# Designing a minibinder against a YcfA family protein

The target is a YcfA family protein from Caldicellulosiruptor acetigenus.

Target sequence: MSHIEKLLKNLEENPKHVSFTDLDKILKYFGFERREPKGGSSHVTYSHPLLTEILTIPKGSKHVKPIYAKKALKLINELKNNFGSDKNGL

Starting binder: MSAREQIRFLMRQLRRMLRRDPGNAEIQQVLQELEQGEGDDRERVRRAARVLMRLMFNAAEEEEENQ

All structures and outcomes here are computed predictions, not experimental measurements.

## The end of helix 3 and the side of helix 1

Q: May I ask whether p.Ala60Met with p.Glu61Lys, in the binder's helix 3, is bad news for binding?

A: No, the prediction is good news. Ala60 offered just a backbone hydrogen bond to target Ser2. Met60 keeps it, adds another to target Tyr29, and nestles against target Ile4, Glu5, Leu8 and Tyr29. Lys61 rests on target Glu5, which Glu61 only grazed. Added nonpolar contact and a better charge match may both help, although binder Phe57 leaves target Ile76. This variant becomes the template, the best design so far, on which further mutations are made.

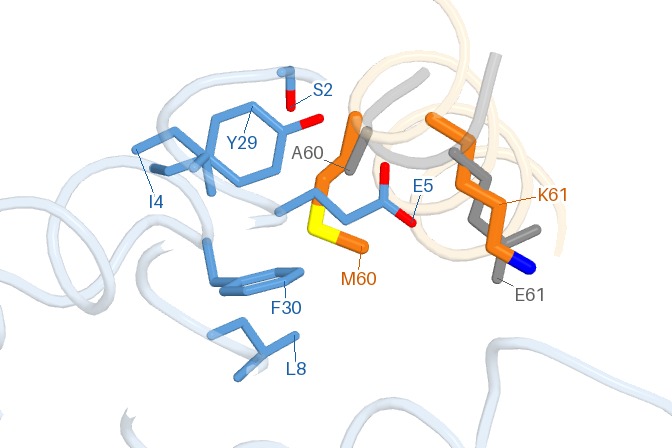
Mutations p.Ala60Met and p.Glu61Lys, with old side chains gray, new ones orange, and target residues, including Ile4, Glu5, Leu8 and Tyr29, blue. These views use one predicted model apiece and draw its polar contacts as dashes; the text follows the consensus of the predictions, so the two can differ.

Q: Does the p.Leu10Phe variant, altered in helix 1, gain or lose affinity compared with the template?

A: It loses predicted affinity. Leu10 lay against target Leu50, whereas Phe10 meets target Gly31 and Pro49. The binder shifts, forming new contacts but breaking its Gln6 hydrogen bond to target Pro49. The ring may be too bulky for the original fit.

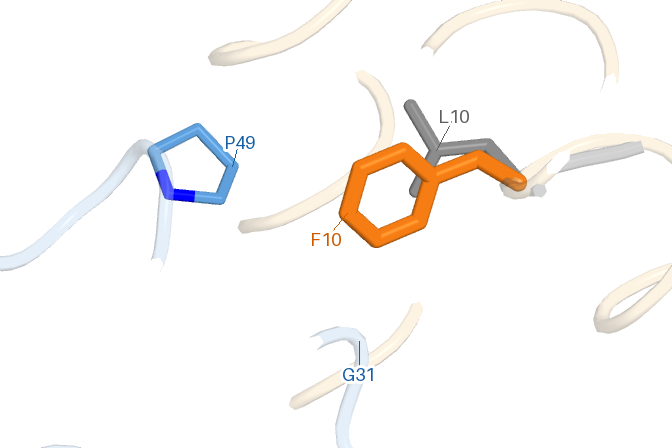
Mutation p.Leu10Phe near target Gly31 and Pro49, with the old binder overlaid on the new pose.

Q: Does p.Glu64Gln, in the binder's tail, cost us any binding?

A: No, predicted binding holds, and the template stays unchanged. Glu64 touched target Met1 and hydrogen-bonded to its backbone, while neutral Gln64 hardly reaches it. That bond seems to contribute little.

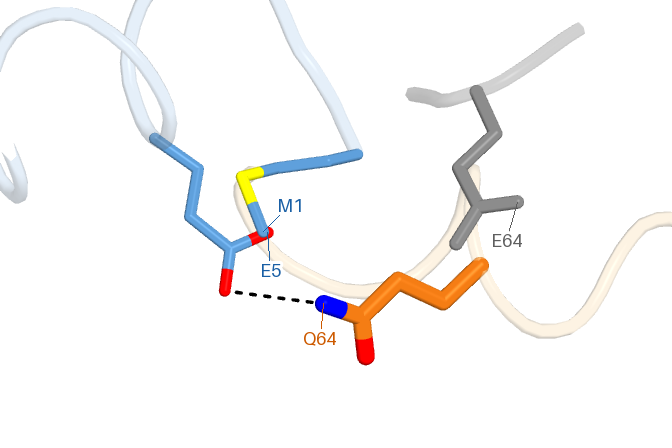
Mutation p.Glu64Gln near target Met1 and Glu5, with the old binder overlaid on the new pose.

## The binding faces of helices 1 and 3

Q: Is combining p.Phe9Leu in helix 1, p.Arg50Ala in helix 3 and p.Glu63Asp in the tail bad news for binding?

A: Yes, the prediction is very bad news. In the template, Phe9 covers target Gly31, His48, Pro49 and Leu50, Arg50 leans on target Phe83, and Glu63 brushes target Ser2. The variant cannot be placed reliably, so its contacts are unknown. Smaller side chains plausibly remove useful packing, but no single mutation can be blamed.

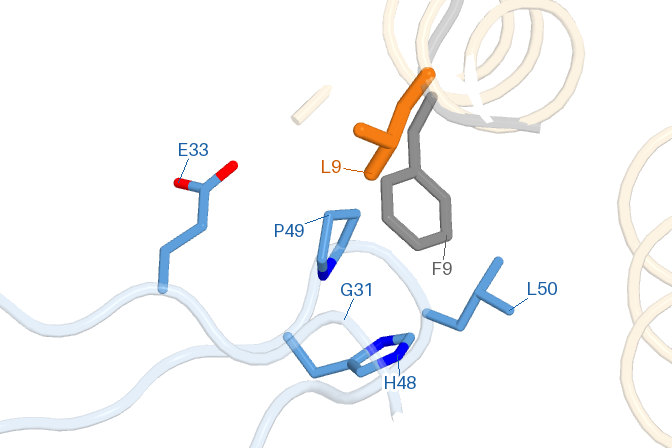
Mutation p.Phe9Leu, superimposed on the earlier pose near target Gly31, His48, Pro49 and Leu50.

Q: With p.Val45Thr, p.Ala49Gly and p.Phe57Val in helix 3, does the binder gain or lose affinity?

A: It loses affinity in the model. Gly49 scarcely reaches target Leu50 and Phe83, where Ala49 sat snugly. Val57 gives up the ring's contact with target Phe30 and Lys80, and position 45 stays marginal. Thinner packing is a likely cause, and glycine may also loosen the helix.

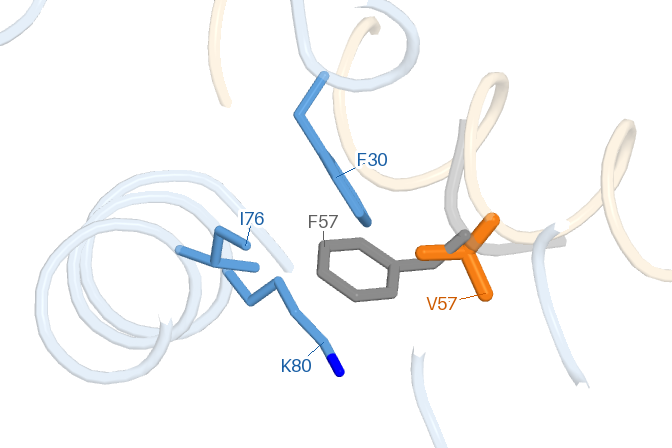
Mutation p.Phe57Val beside target Phe30, Ile76 and Lys80.

Q: Does p.Met60Glu, in helix 3, cost us anything?

A: Yes, predicted binding weakens. Glu60 still touches target Glu5 but loses methionine's backbone hydrogen bonds and its contact with target Ile4, Leu8 and Tyr29. A carboxylate probably suits neither this greasy patch nor its acidic neighbour. Since binder Lys61 remains, this round suggests that position 60 matters in itself.

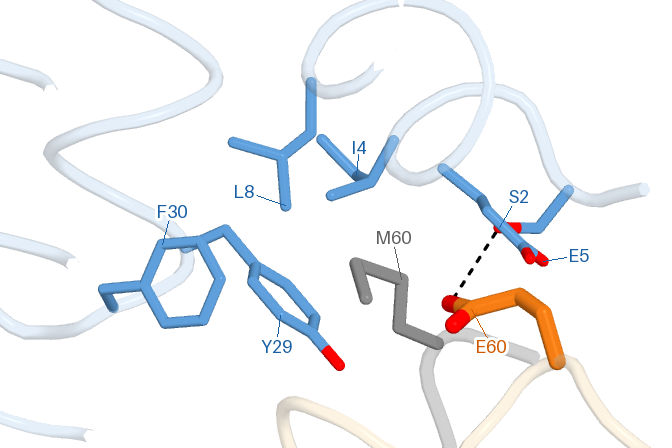
Mutation p.Met60Glu among target Ile4, Glu5, Leu8 and Tyr29.

Q: Might p.Gln6Asn in helix 1, with p.Arg50Tyr in helix 3, be bad news for binding?

A: Yes, predicted binding is far worse, with no trustworthy placement of the binder. Gln6 had hydrogen-bonded to the backbone of target Pro49, and Arg50 had lain along target Phe83. Asparagine may be too short, or tyrosine too broad, but this round cannot separate those possibilities.

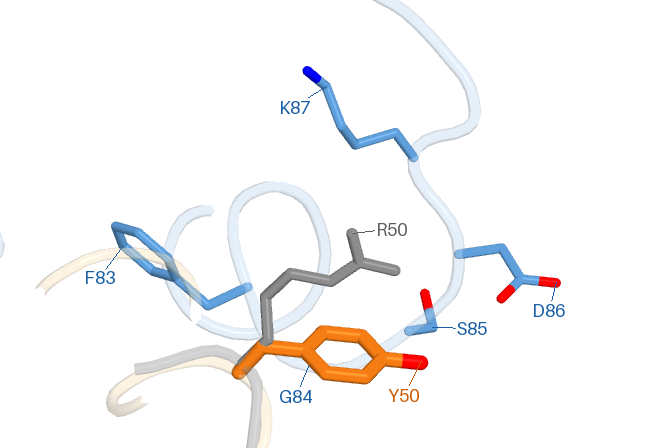
Mutation p.Arg50Tyr, superimposed on the earlier pose near target Phe83 and Gly84.

## Around target Phe30, Leu50 and Phe83

Q: Can you explain whether p.Met56Leu, in helix 3, gains or loses affinity against the template?

A: It gains predicted affinity and enters the template. Like methionine, Leu56 presses against target Tyr29 and Phe30, with a backbone hydrogen bond to Tyr29. Elsewhere, binder Glu64 eases off target Met1. These contacts do not explain the gain, though the less flexible leucine may settle more readily against the rings.

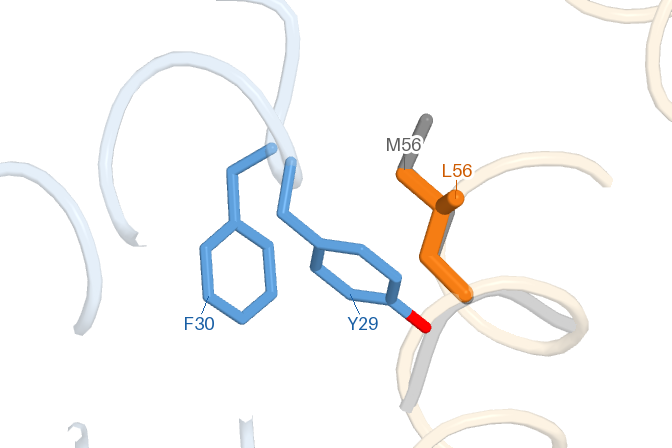
Mutation p.Met56Leu against target Tyr29 and Phe30.

Q: Do p.Ala49Phe, p.Arg50Leu and p.Leu56Arg, all in helix 3, cost us any binding?

A: Yes, a great deal of predicted binding is lost, and no dependable arrangement emerges. A ring replacing Ala49 could crowd target Leu50 and Phe83, binder Leu50 may not reproduce arginine's contact with Phe83, and Arg56 would bring charge where leucine met target Tyr29 and Phe30. Any of these might contribute.

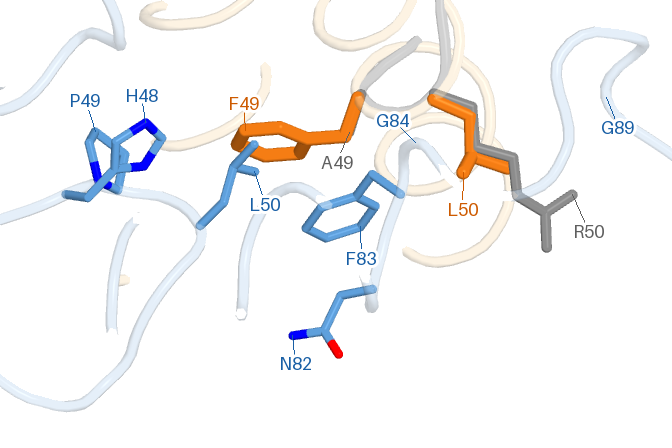
Mutations p.Ala49Phe and p.Arg50Leu, superimposed on the earlier pose near target Leu50 and Phe83.

Q: May I ask whether p.Arg12Tyr in helix 1, with p.Arg46Asn in helix 3, is bad news?

A: The prediction is neither good nor bad, so the template stands. Arg12 only skimmed target Glu33, and Tyr12 finds no lasting partner. Position 46 stays at the fringe of target Phe83. Such peripheral sites apparently tolerate quite different chemistry.

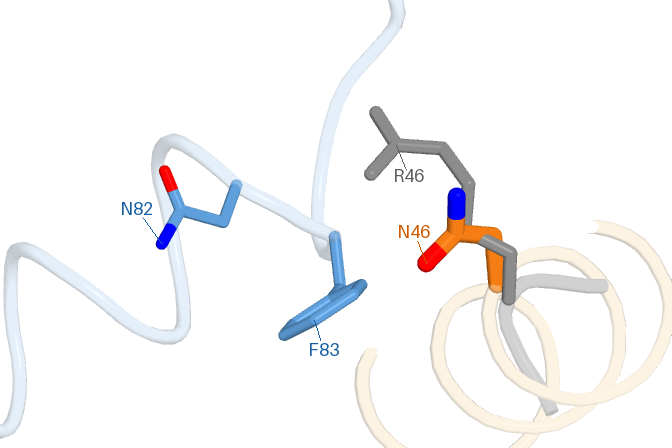
Mutation p.Arg46Asn near target Asn82 and Phe83.

Q: Does pairing p.Val45Tyr in helix 3 with p.Glu64Ala in the tail gain or lose affinity?

A: It loses predicted affinity heavily. Val45 merely brushed target Leu50, but Tyr45 reaches target Pro49 and hydrogen-bonds to its backbone. The binder moves, and its Met1 and Gln6 let go of Pro49. Position 64 remains marginal, so the tyrosine is the likelier culprit: a new hydrogen bond may displace a better arrangement.

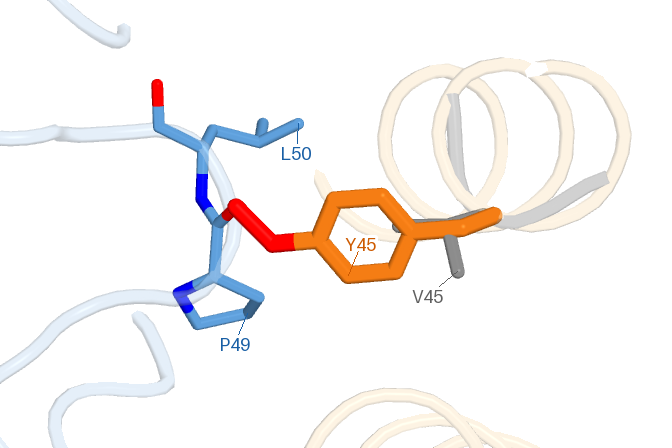
Mutation p.Val45Tyr near target Pro49 and Leu50, with the old binder overlaid on the new pose.

Q: Does p.Met53Ile, in the middle of helix 3, cost us anything?

A: No, it gains predicted binding and joins the template. Ile53 retains methionine's contact with target Leu79 and Phe83 and also reaches target Leu50. Its branched shape may fill this hydrophobic space more closely.

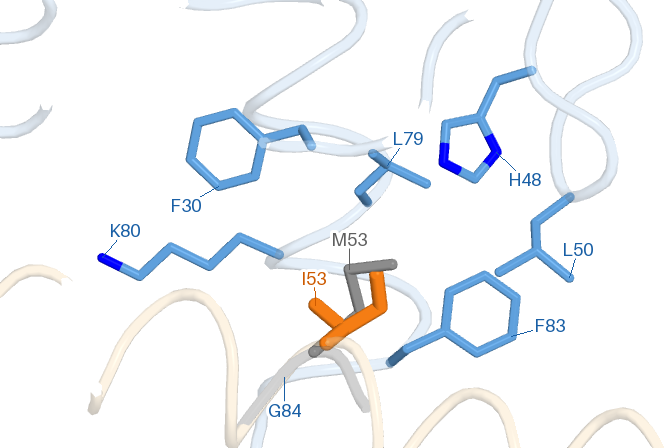
Mutation p.Met53Ile among target Leu50, Leu79 and Phe83.

## The target's Pro49 loop and the binder's ends

Q: Is the combination of p.Met1Ile at the binder's tip, p.Phe9Ala in helix 1 and p.Ala59Ile in helix 3 bad news?

A: Yes, it is bad news for predicted binding. Ile1 still meets target Pro49, and position 59 still just grazes target Tyr29. Ala9, however, keeps only Pro49 from the patch that the ring covered. A new hydrogen bond from binder Gln13 to the backbone of target Gly31 apparently cannot compensate.

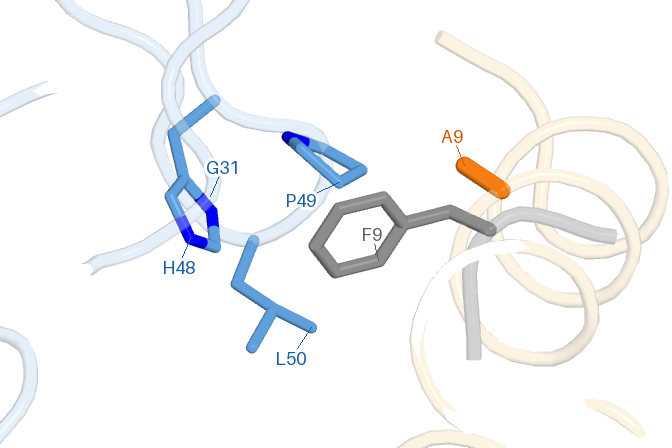
Mutation p.Phe9Ala facing target Gly31, His48, Pro49 and Leu50.

Q: Does p.Phe9Met alone gain or lose affinity compared with the template?

A: It loses modelled affinity. Met9 holds target Pro49 but abandons target Gly31, His48 and Leu50, even as binder Gln13 again bonds to Gly31. Being hydrophobic seems insufficient here, and spanning these loops probably takes a broad ring.

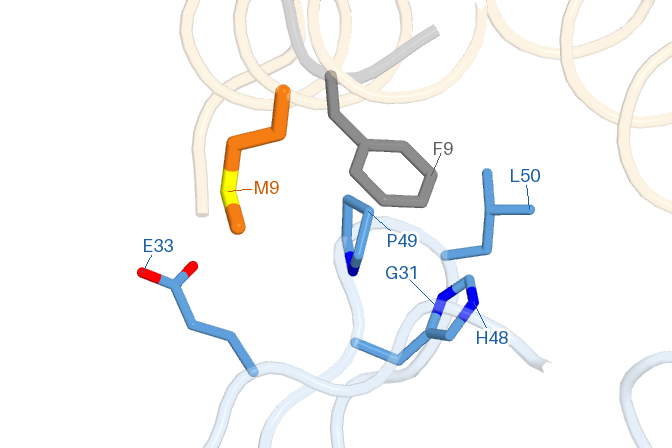
Mutation p.Phe9Met facing target Gly31, His48, Pro49 and Leu50.

Q: Do p.Arg44Leu and p.Asn58Glu in helix 3, with p.Glu64Asp in the tail, cost us any binding?

A: No, predicted binding improves, and all three enter the template. Positions 44 and 58 have no persistent target contact before or after. In the preceding template, Glu64 touched target Met1 but lay near the like-charged target Glu5. The shorter Asp64 avoids that pairing and hydrogen-bonds to Met1's backbone. Reduced repulsion may help, though the other mutations could act through the helix itself.

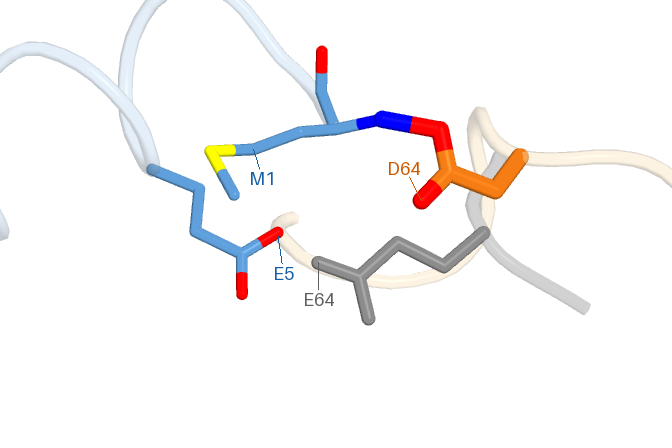
Mutation p.Glu64Asp beside target Met1 and Glu5.

Q: Would p.Met1Pro at the tip, p.Phe9Trp in helix 1 and p.Arg50Lys in helix 3 be bad news?

A: No, predicted binding is about the same, and the template is kept. Pro1 still meets target Pro49, Trp9 covers the same patch as phenylalanine, and Lys50 lies on target Phe83. Another aromatic ring and another long, basic side chain seem to do the same jobs.

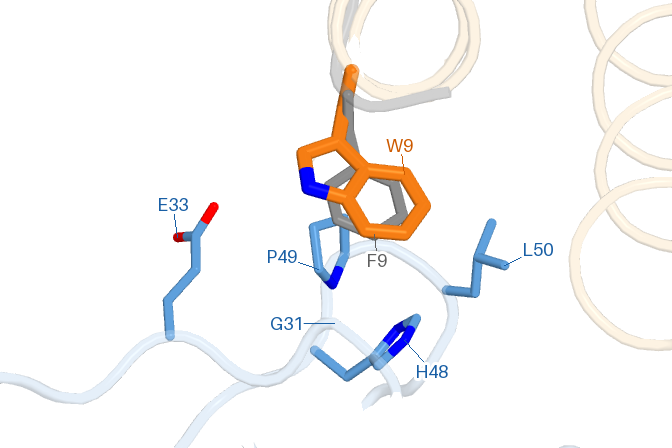
Mutation p.Phe9Trp facing target Gly31, His48, Pro49 and Leu50.

Q: With p.Gln6Tyr and p.Phe9Val in helix 1, plus p.Phe57Ile in helix 3, is affinity gained or lost?

A: Much predicted affinity is lost. The binder repositions, with Tyr6 hydrogen-bonding to target Ser47 in place of glutamine's bond to target Pro49. Val9 leaves the ring's patch for target Glu33, and Ile57 keeps target Lys80 but loses target Phe30. Disturbing several anchors together may explain the size of the drop.

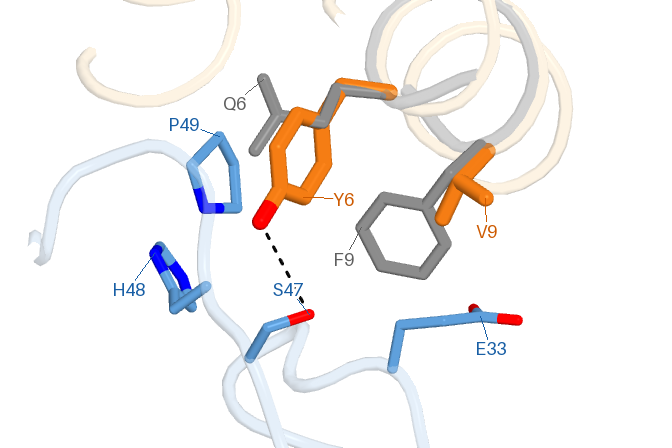
Mutations p.Phe9Val and p.Gln6Tyr near target Glu33, Ser47, His48 and Pro49, with the old binder overlaid on the new pose.

Q: Does p.Gln6Phe, alone in helix 1, cost us anything?

A: Yes, predicted binding falls sharply. Phe6 lies against target Pro49 and Leu50, but its ring cannot supply glutamine's hydrogen bond. Binder Phe9 also loses target Gly31 and Leu50, and binder Leu10 loses target Leu50. The ring seems to pack at its neighbours' expense.

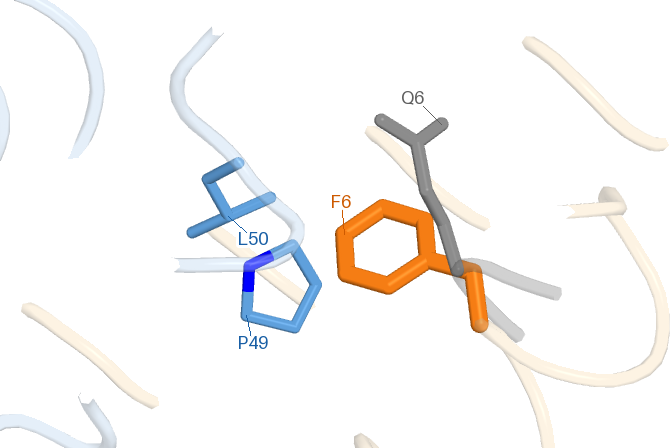
Mutation p.Gln6Phe against target Pro49 and Leu50.

## What the target wants at its interface

The best design carries p.Arg44Leu, p.Met53Ile, p.Met56Leu, p.Asn58Glu, p.Ala60Met, p.Glu61Lys and p.Glu64Asp. It is predicted to bind far better than the starting binder, with a confidently modelled interface.

Final sequence: MSAREQIRFLMRQLRRMLRRDPGNAEIQQVLQELEQGEGDDRELVRRAARVLIRLLFEAMKEEDENQ

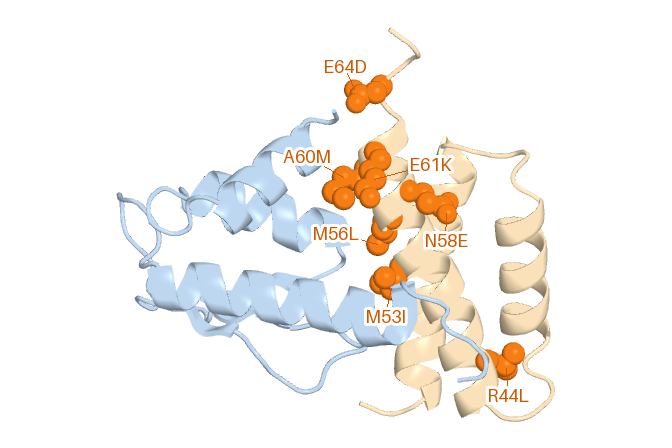
The final complex, with the target pale blue, the binder pale orange and side chains that differ from the start as orange spheres.

On binder helix 1, the predictions favor Gln6 for its hydrogen bond to the backbone of target Pro49, an aromatic ring at position 9 across target Gly31, His48, Pro49 and Leu50, and leucine at position 10.

On helix 3, they favor a largely nonpolar face: small Ala49 and a long arginine or lysine at position 50 beside target Phe83, Ile53 against target Leu79 and Phe83, Leu56 and Phe57 around target Phe30, and Met60 among target Ile4, Leu8 and Tyr29. Binder Lys61 and Asp64 may help, though neither is tested alone.

The predictions argue against shrinking position 9, placing phenylalanine at 6 or 10, or putting an acid at 60. With less certainty, because the mutations come in groups, they also disfavor bulk at 45 or 49, glycine at 49, charge at 56 and loss of the ring at 57.